Designing a minibinder for a PilZ protein

A loop phenylalanine is the most distinctive residue at this site on the type IV pilus assembly protein PilZ from Nitratidesulfovibrio. All structures and binding effects here are computed rather than measured, and may be mistaken.

Target sequence: MERRRHARIFLKAYGLNQSCRLHMDGRDRIAQLIDISPGGSRMLLADGNAMPAQGVRGTLLRGENFQLAYLKDVAYTVAWVSGSEFGASFDVDLDASVSGLQADLADLAG

Starting 80-residue binder: SEVERVMRHIANNLKALLEATQNSPKFEEANEMIGAFFIQAKRAERKGASADELRKLLEDFKKEFTKKFGLEDLELPPEQ

The predicted pose of the binder on its target:
């Protein structure tokens, strides 16, 4: 199955608190969800702990201040690391289109 | 309803504009403008804006956005 390239959406564009909870390297961590698409997310880790290695698996448990059913318990693999950010590639695409993500984020903001 | 169709039309156009700016050095600014507009459109819908009012909001936004990002020649999805 070929994965489609998806446009990425910044949560900040919708004025949302970007905090989310991850489980990775045997512990829960708080990250900022910088952008999102059905296929992945860019995460900022500012908790003072070590950055993951590329290839590490983790789980996006939930948004701390926003609720989207398809963003609960999402398995990912770390695709890249740069500074305090890493790219999460979702092991299975979210059950949402780019347009659906945009609409849901706009609804949460309003 | 016709309002629901126009809101889907808006979503389709905003997706196209997002895709068109993905590789731009101004990508973050484009994303912020699109998000702010979608919030505006959703609020207008909730306040009872007509389909024609929503179409005008989109057309005004498209003109401003495409001029700002140099996308005047971009073909955007037609209303379904």
């Amino acid at each position: 199955m070929e994965r489609r390239r998806h446009a990425r959406i910044f949560l900040k564009a919708y004025g949302l608190n970007q905090s989310c909870r991850l489980h990775m390297d045997g512990r829960d961590r708080i990250a900022q969800l910088i952008d999102i698409s059905p296929g992945g997310s860019r995460m900022l880790l500012a908790d003072g702990n070590a950055m993951p290695a590329q290839g590490v698996r983790g789980t996006l448990l939930r948004g701390e201040n926003f609720q989207l059913a398809y963003l609960k318990d999402v398995a990912y693999t770390v695709a890249w690391v740069s500074g305090s950010e890493f790219g999460a590639s979702f092991d299975v695409d979210l059950d949402a289109s780019v347009s659906g993500l945009q609409a849901d984020l706009a609804d949460l903001a309003g | 309803s016709e309002v629901e169709r126009v809101m889907r039309h808006i979503a389709n156009n905003l997706k196209a504009l997002l895709e068109a700016t993905q590789n731009s050095p101004k990508f973050e600014e484009a994303n912020e403008m699109i998000g702010a507009f979608f919030i505006q459109a959703k609020r207008a819908e909730r306040k009872g804006a007509s389909a024609d009012e929503l179409r005008k909001l989109l057309e005004d936004f498209k003109k401003e956005f495409t001029k700002k990002f140099g996308l005047e020649d971009l073909e955007l999805p037609p209303e379904q």

Each round makes one or more swaps in the parent sequence, the best binder so far, and is judged against it.

1. Q: What does L18Y do in the binder's first helix? A: Predicted binding is far weaker. Leu18 rests against the target's Ala7, and with tyrosine the binder cannot be placed reliably. The ring may fit poorly there.

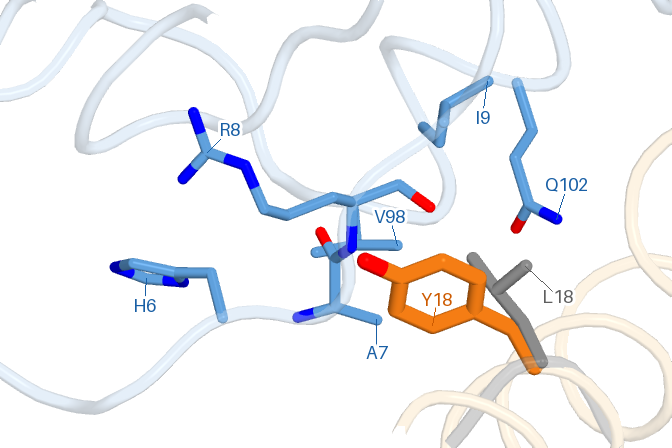
L18Y laid onto the earlier pose, with the old side chain gray, the new one orange, and target residues including Ala7, Ile9 and Val98 blue. Throughout, dashed lines are the polar contacts of just the one model drawn; the description keeps to bonds found in a majority of the models.

2. Q: How about a small polar residue, L18S? A: This also greatly weakens predicted binding, leaving the pose uncertain. Serine probably cannot replace leucine's nonpolar contact with target Ala7.

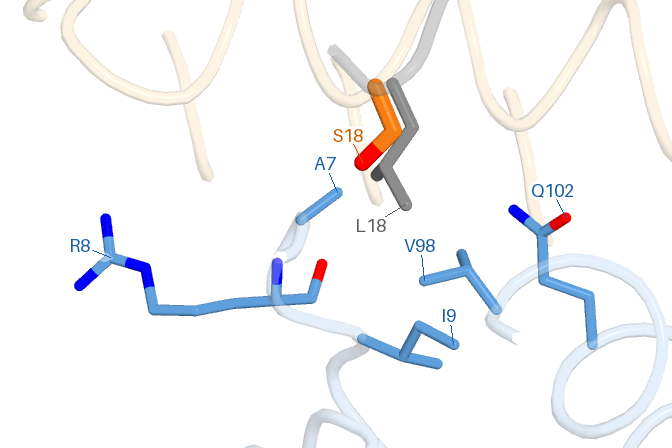
L18S beside target Ala7, Ile9 and Gln102.

3. Q: What follows from reversing a first-helix charge with K15E? A: Predicted binding is stronger. Lys15 touches the target's Val98; glutamate keeps that contact and also packs against and hydrogen-bonds to neighbouring Ser99. Carboxylates accept hydrogen bonds well, which may explain the gain. K15E joins the parent sequence.

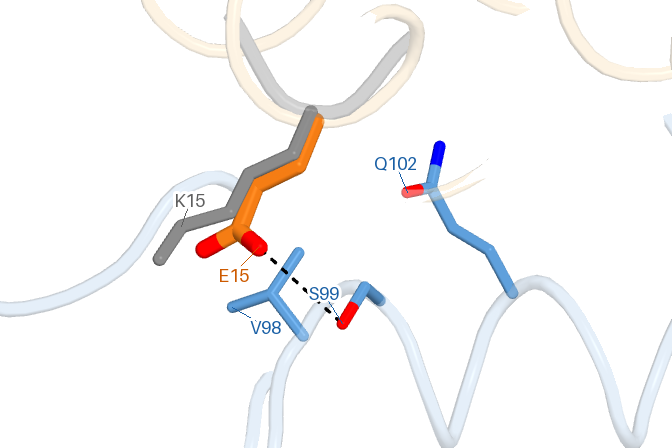
K15E with target Val98, Ser99 and Gln102.

4. Q: How does L18F fare? A: Much weaker binding is predicted. Leucine's contact with target Ala7 gives way to an unresolved pose. Phenylalanine has no hydroxyl, so ring shape is a plausible problem for both aromatic swaps.

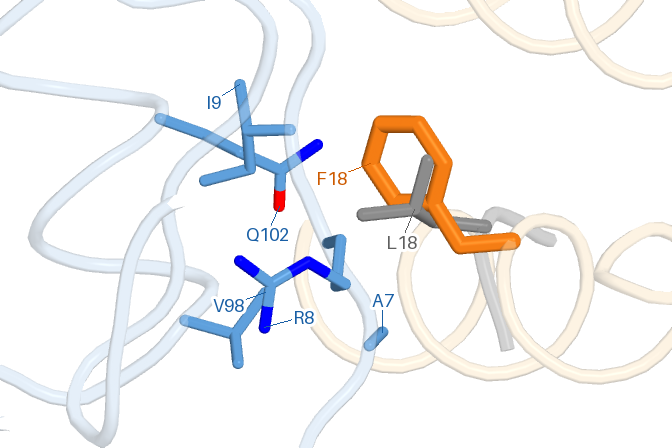
L18F near target Ala7, Ile9 and Val98.

5. Q: And L18A? A: Predicted binding again falls sharply, with no dependable pose. Alanine may be too short to reach target Ala7. With larger and smaller replacements both losing, leucine's particular size and shape seem to matter, and it stays.

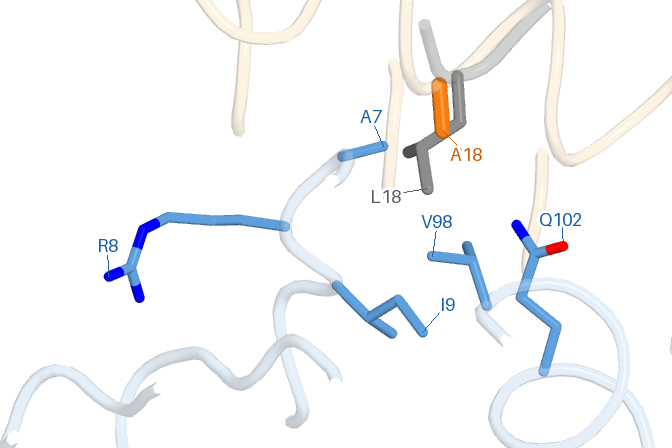
L18A near target Ala7, Arg8 and Ile9.

6. Q: What does E19R do one position along? A: Predicted binding is about the same. Glu19 grazes the target's Ala7, while arginine also brushes its Arg5, His6 and Val98, apparently too lightly to matter. Binder Arg46 loses contact with target Gly110. The swap is not kept.

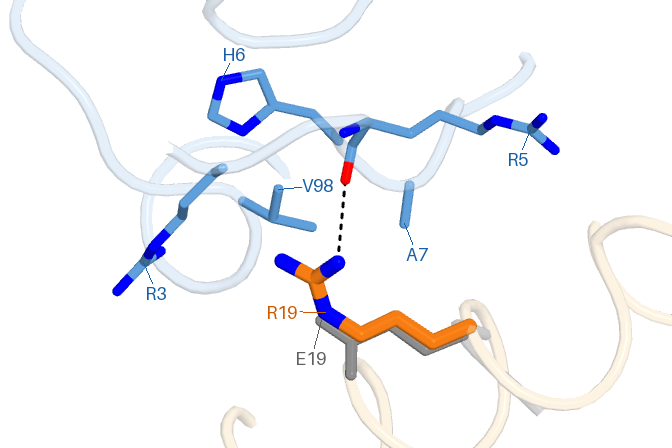
E19R with target Arg5, His6, Ala7 and Val98.

7. Q: What happens with K42M in the second helix? A: Predicted binding becomes far weaker. Like lysine, methionine lies against the target's Ala103, Ala106 and Asp107, but it cannot form the salt bridge to that aspartate. The missing charge is the likely cause, although binder Phe27 also leaves target Arg8. A new hydrogen bond from the binder's Glu15 backbone to target Gln102 does not compensate.

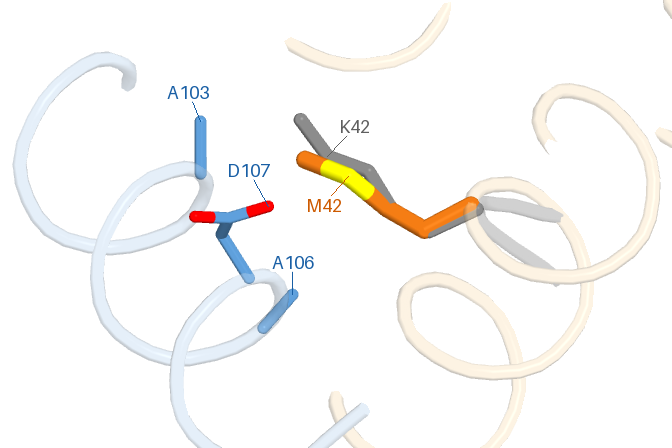
K42M against target Ala103, Ala106 and Asp107.

8. Q: What about an aromatic swap in each helix, L14F+E28W? A: The pair makes predicted binding much weaker. In the parent sequence, Leu14 skims target Gln102, while Glu28 touches target Phe10 and forms a salt bridge with target Lys12. The variant has no trustworthy pose. Added bulk or lost charge could be responsible, and neither swap can be singled out.

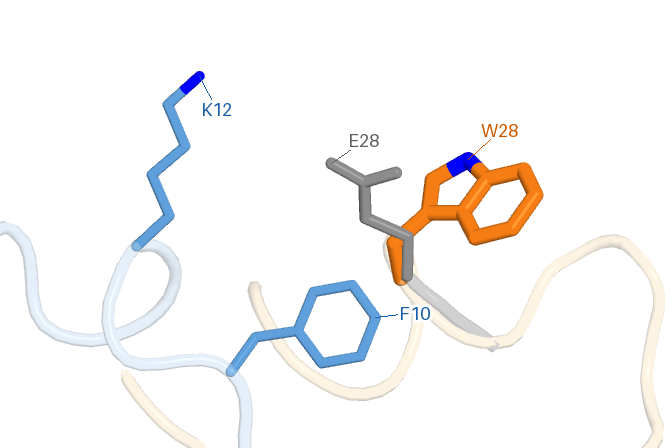
E28W beside target Phe10 and Lys12.

9. Q: How do the smaller side chains of L14T+F38V compare? A: Predicted binding hardly moves. Threonine, like leucine, only skims target Gln102. Phe38 spans the target's Gln102, Ala103 and Ala106, whereas valine reaches just the last, and binder Lys42 loses its packing too. A new hydrogen bond from binder Arg43 to the target's Gly110 backbone may offset these losses. Neither swap is retained.

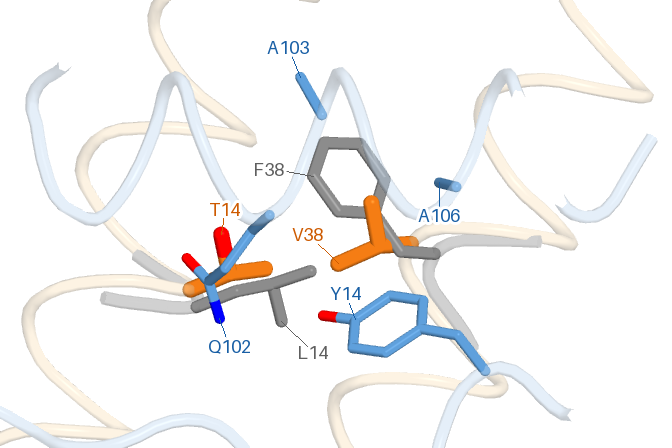
L14T+F38V with target Tyr14, Gln102, Ala103 and Ala106.

10. Q: Does N23D, in the loop between those helices, matter? A: It leaves predicted binding essentially unchanged and is set aside. Asn23 hydrogen-bonds to target Arg5 in the starting design, but has no lasting contact in the current parent sequence. Aspartate finds none either.

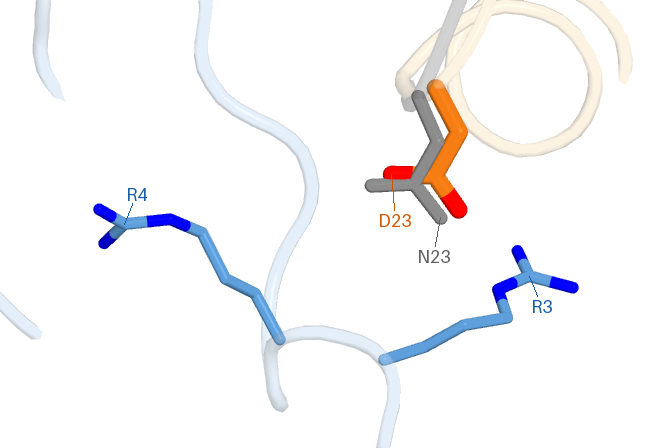
N23D near target Arg3 and Arg4.

11. Q: What comes of shortening an acid with E19D? A: Similar binding is predicted. Both acids merely graze target Ala7, which, together with the arginine result, suggests a tolerant position at the rim. Glu19 stays.

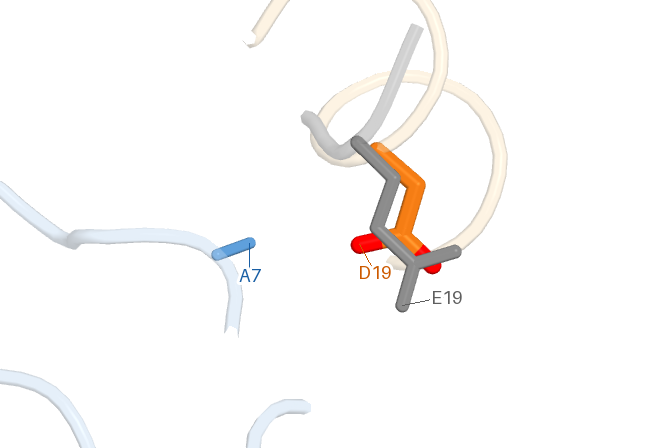
E19D beside target Ala7.

12. Q: What if E15R restores a positive charge? A: Predicted binding holds level, and Glu15 remains. Arginine stops packing against the target's Ser99, but still hydrogen-bonds to it and touches neighbouring Val98. At this stage the hydrogen bond, which the original lysine lacks, seems more important than charge.

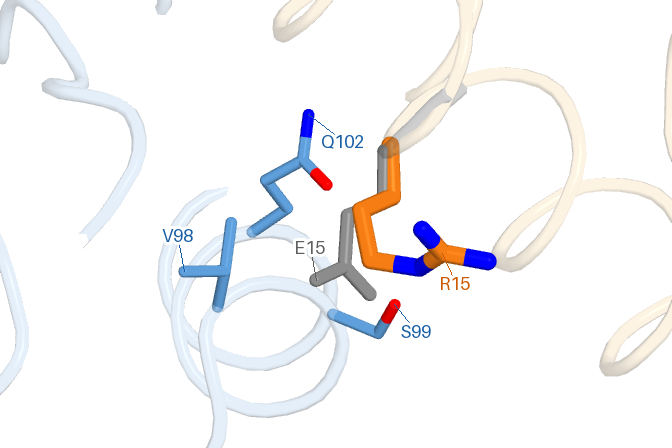
E15R with target Val98, Ser99 and Gln102.

13. Q: How does A36P, a proline within the second helix, fare? A: Stronger binding is predicted, and the swap is carried forward. Both residues only brush target Ala13. Elsewhere, the binder's Glu15 backbone gains a hydrogen bond to target Gln102, while binder Gln22 loses its hold on the target's Ala7 and Arg8 backbone. Proline can bend a helix, but the contacts do not clearly explain the gain.

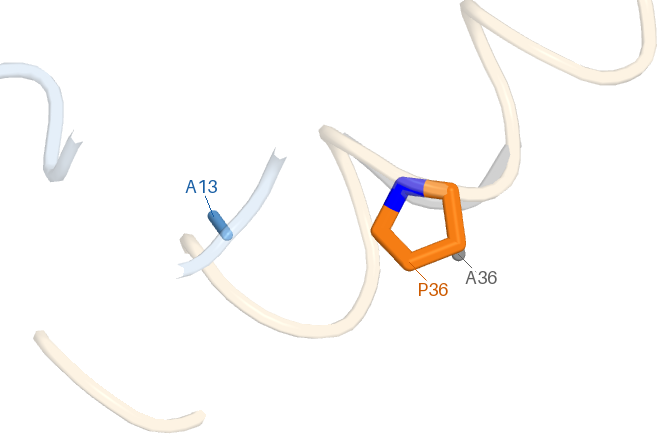
A36P beside target Ala13.

14. Q: What does E32F+F38M do along the same helix? A: Predicted binding strengthens, and both swaps enter the parent sequence. Glu32 touches the target's Ala13; phenylalanine also covers adjacent Lys12, perhaps along its hydrocarbon stem. Flexible Met38 keeps target Gln102 and Ala106 while trading Ala103 for Tyr14. Binder Ala11 now meets target Ser99, and binder Arg43 bonds to the target's Gly110 backbone, though binder Glu15 loses a hydrogen bond to that serine. Better nonpolar packing is a plausible reason, with credit belonging to the pair.

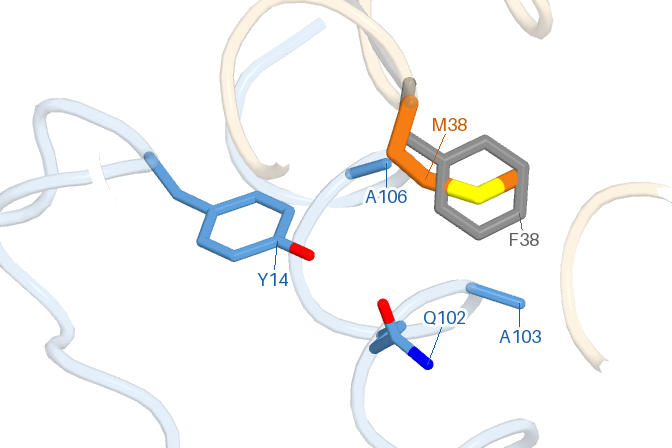
F38M among target Tyr14, Gln102, Ala103 and Ala106.

15. Q: What is the effect of P36V+K42R? A: Predicted binding drops steeply. Valine, like proline, scarcely reaches target Ala13. Arginine keeps the salt bridge to target Asp107 but gives up lysine's packing there and on target Ala103. Binder Ala11 and Met38 also part from target Ser99 and Tyr14 respectively, although binder Glu15 and Gln22 regain hydrogen bonds. Either swap could be responsible, and the salt bridge alone appears insufficient.

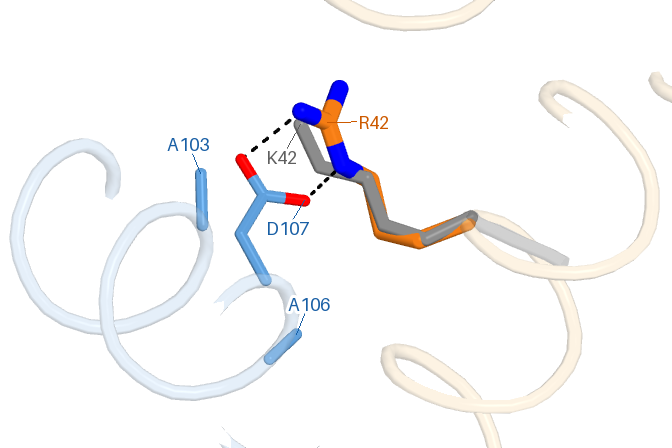
K42R with target Ala103, Ala106 and Asp107.

16. Q: Where does F32I+I39W lead? A: To far weaker predicted binding. Ile32 keeps target Lys12 but loses Ala13. Ile39 sits among the target's Tyr14, Ala106 and Ala109, whereas tryptophan meets only its Ala109 and Gly110, perhaps being too bulky to settle in. Binder Arg43 loses its hydrogen bond, while binder Glu28 gains a salt bridge to target Lys12. The two swaps' effects cannot be separated.

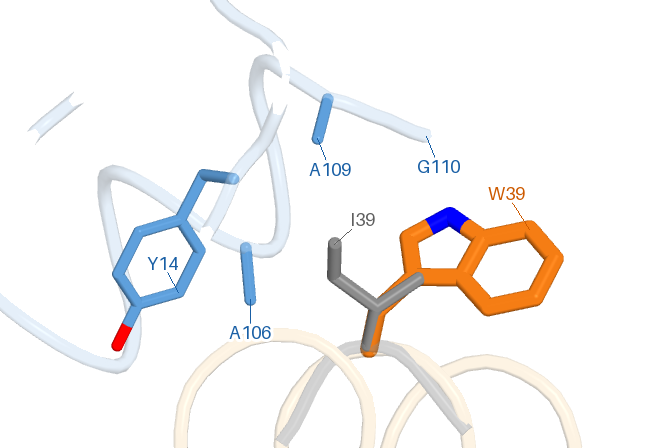
I39W with target Tyr14, Ala106, Ala109 and Gly110.

17. Q: What if G35M adds a side chain to the second helix? A: Predicted binding is much weaker. Gly35 lightly touches the target's Ala13 and Tyr14, and methionine packs against both. Yet binder Ala11 and Glu15 lose contacts with target Ser99, and binder Asn31 loses its hydrogen bond to the target's Arg8 backbone, even as binder Gln22 returns to that loop. The extra bulk may push the binder out of position.

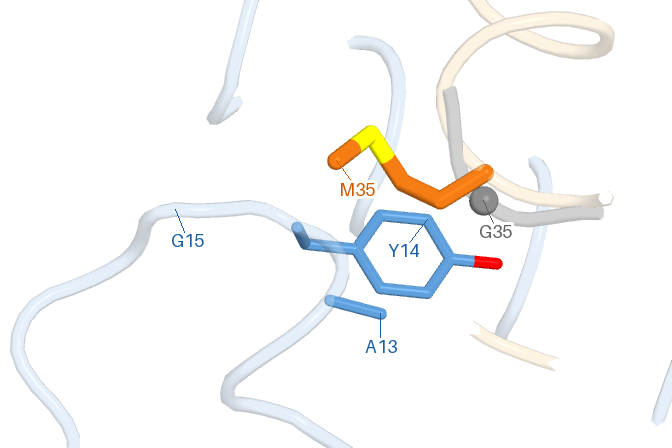
G35M beside target Ala13, Tyr14 and Gly15.

18. Q: Does adding a hydroxyl with F32Y change anything? A: Predicted binding stays much the same. Both rings lie against target Lys12 and Ala13, so the hydroxyl seems to add little. Phe32 remains.

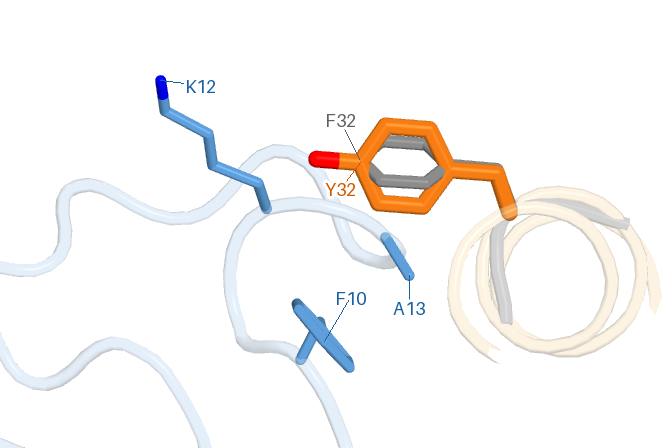
F32Y with target Phe10, Lys12 and Ala13.

The best design is K15E+E32F+A36P+F38M, from round 14, with a confidently modelled interface and far stronger predicted binding than the start.

Final sequence: SEVERVMRHIANNLEALLEATQNSPKFEEANFMIGPFMIQAKRAERKGASADELRKLLEDFKKEFTKKFGLEDLELPPEQ

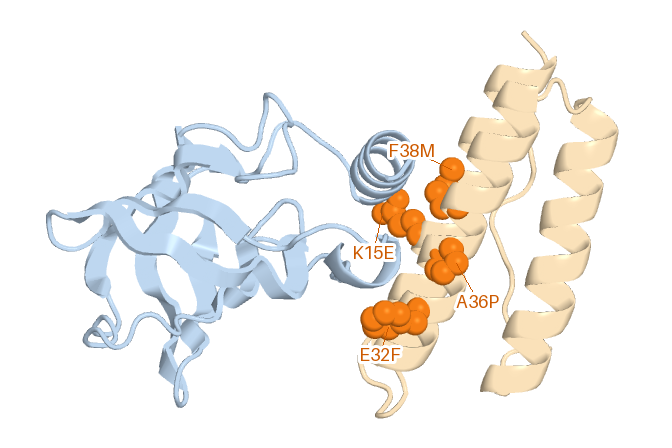
The final complex, with the target pale blue, the binder pale orange and side chains that differ from the start as orange spheres.

The predictions favor a binder whose second helix carries most of the interface. Its Phe27, Glu28 and Asn31 gather around target Phe10, with the asparagine hydrogen-bonding to the loop's backbone. An aromatic ring at binder position 32 covers target Lys12 and Ala13, while the nonpolar Met38 and Ile39 meet target Tyr14 and Ala106. Binder Lys42 supplies both packing and charge at target Asp107, supported by a salt bridge from binder Arg46. Glycine is favored at position 35 and proline at 36.

On the first helix, the predictions favor a side chain at 15 that can hydrogen-bond to target Ser99, and leucine at 18, which ends up against target Gln102. Binder positions 19 and 23 tolerate the swaps tried. The changes to avoid, by these predictions, are rings or small residues at 18, bulk at 35 and loss of the charge at 42; tryptophan at 28 or 39 is also suspect, though tested only in pairs.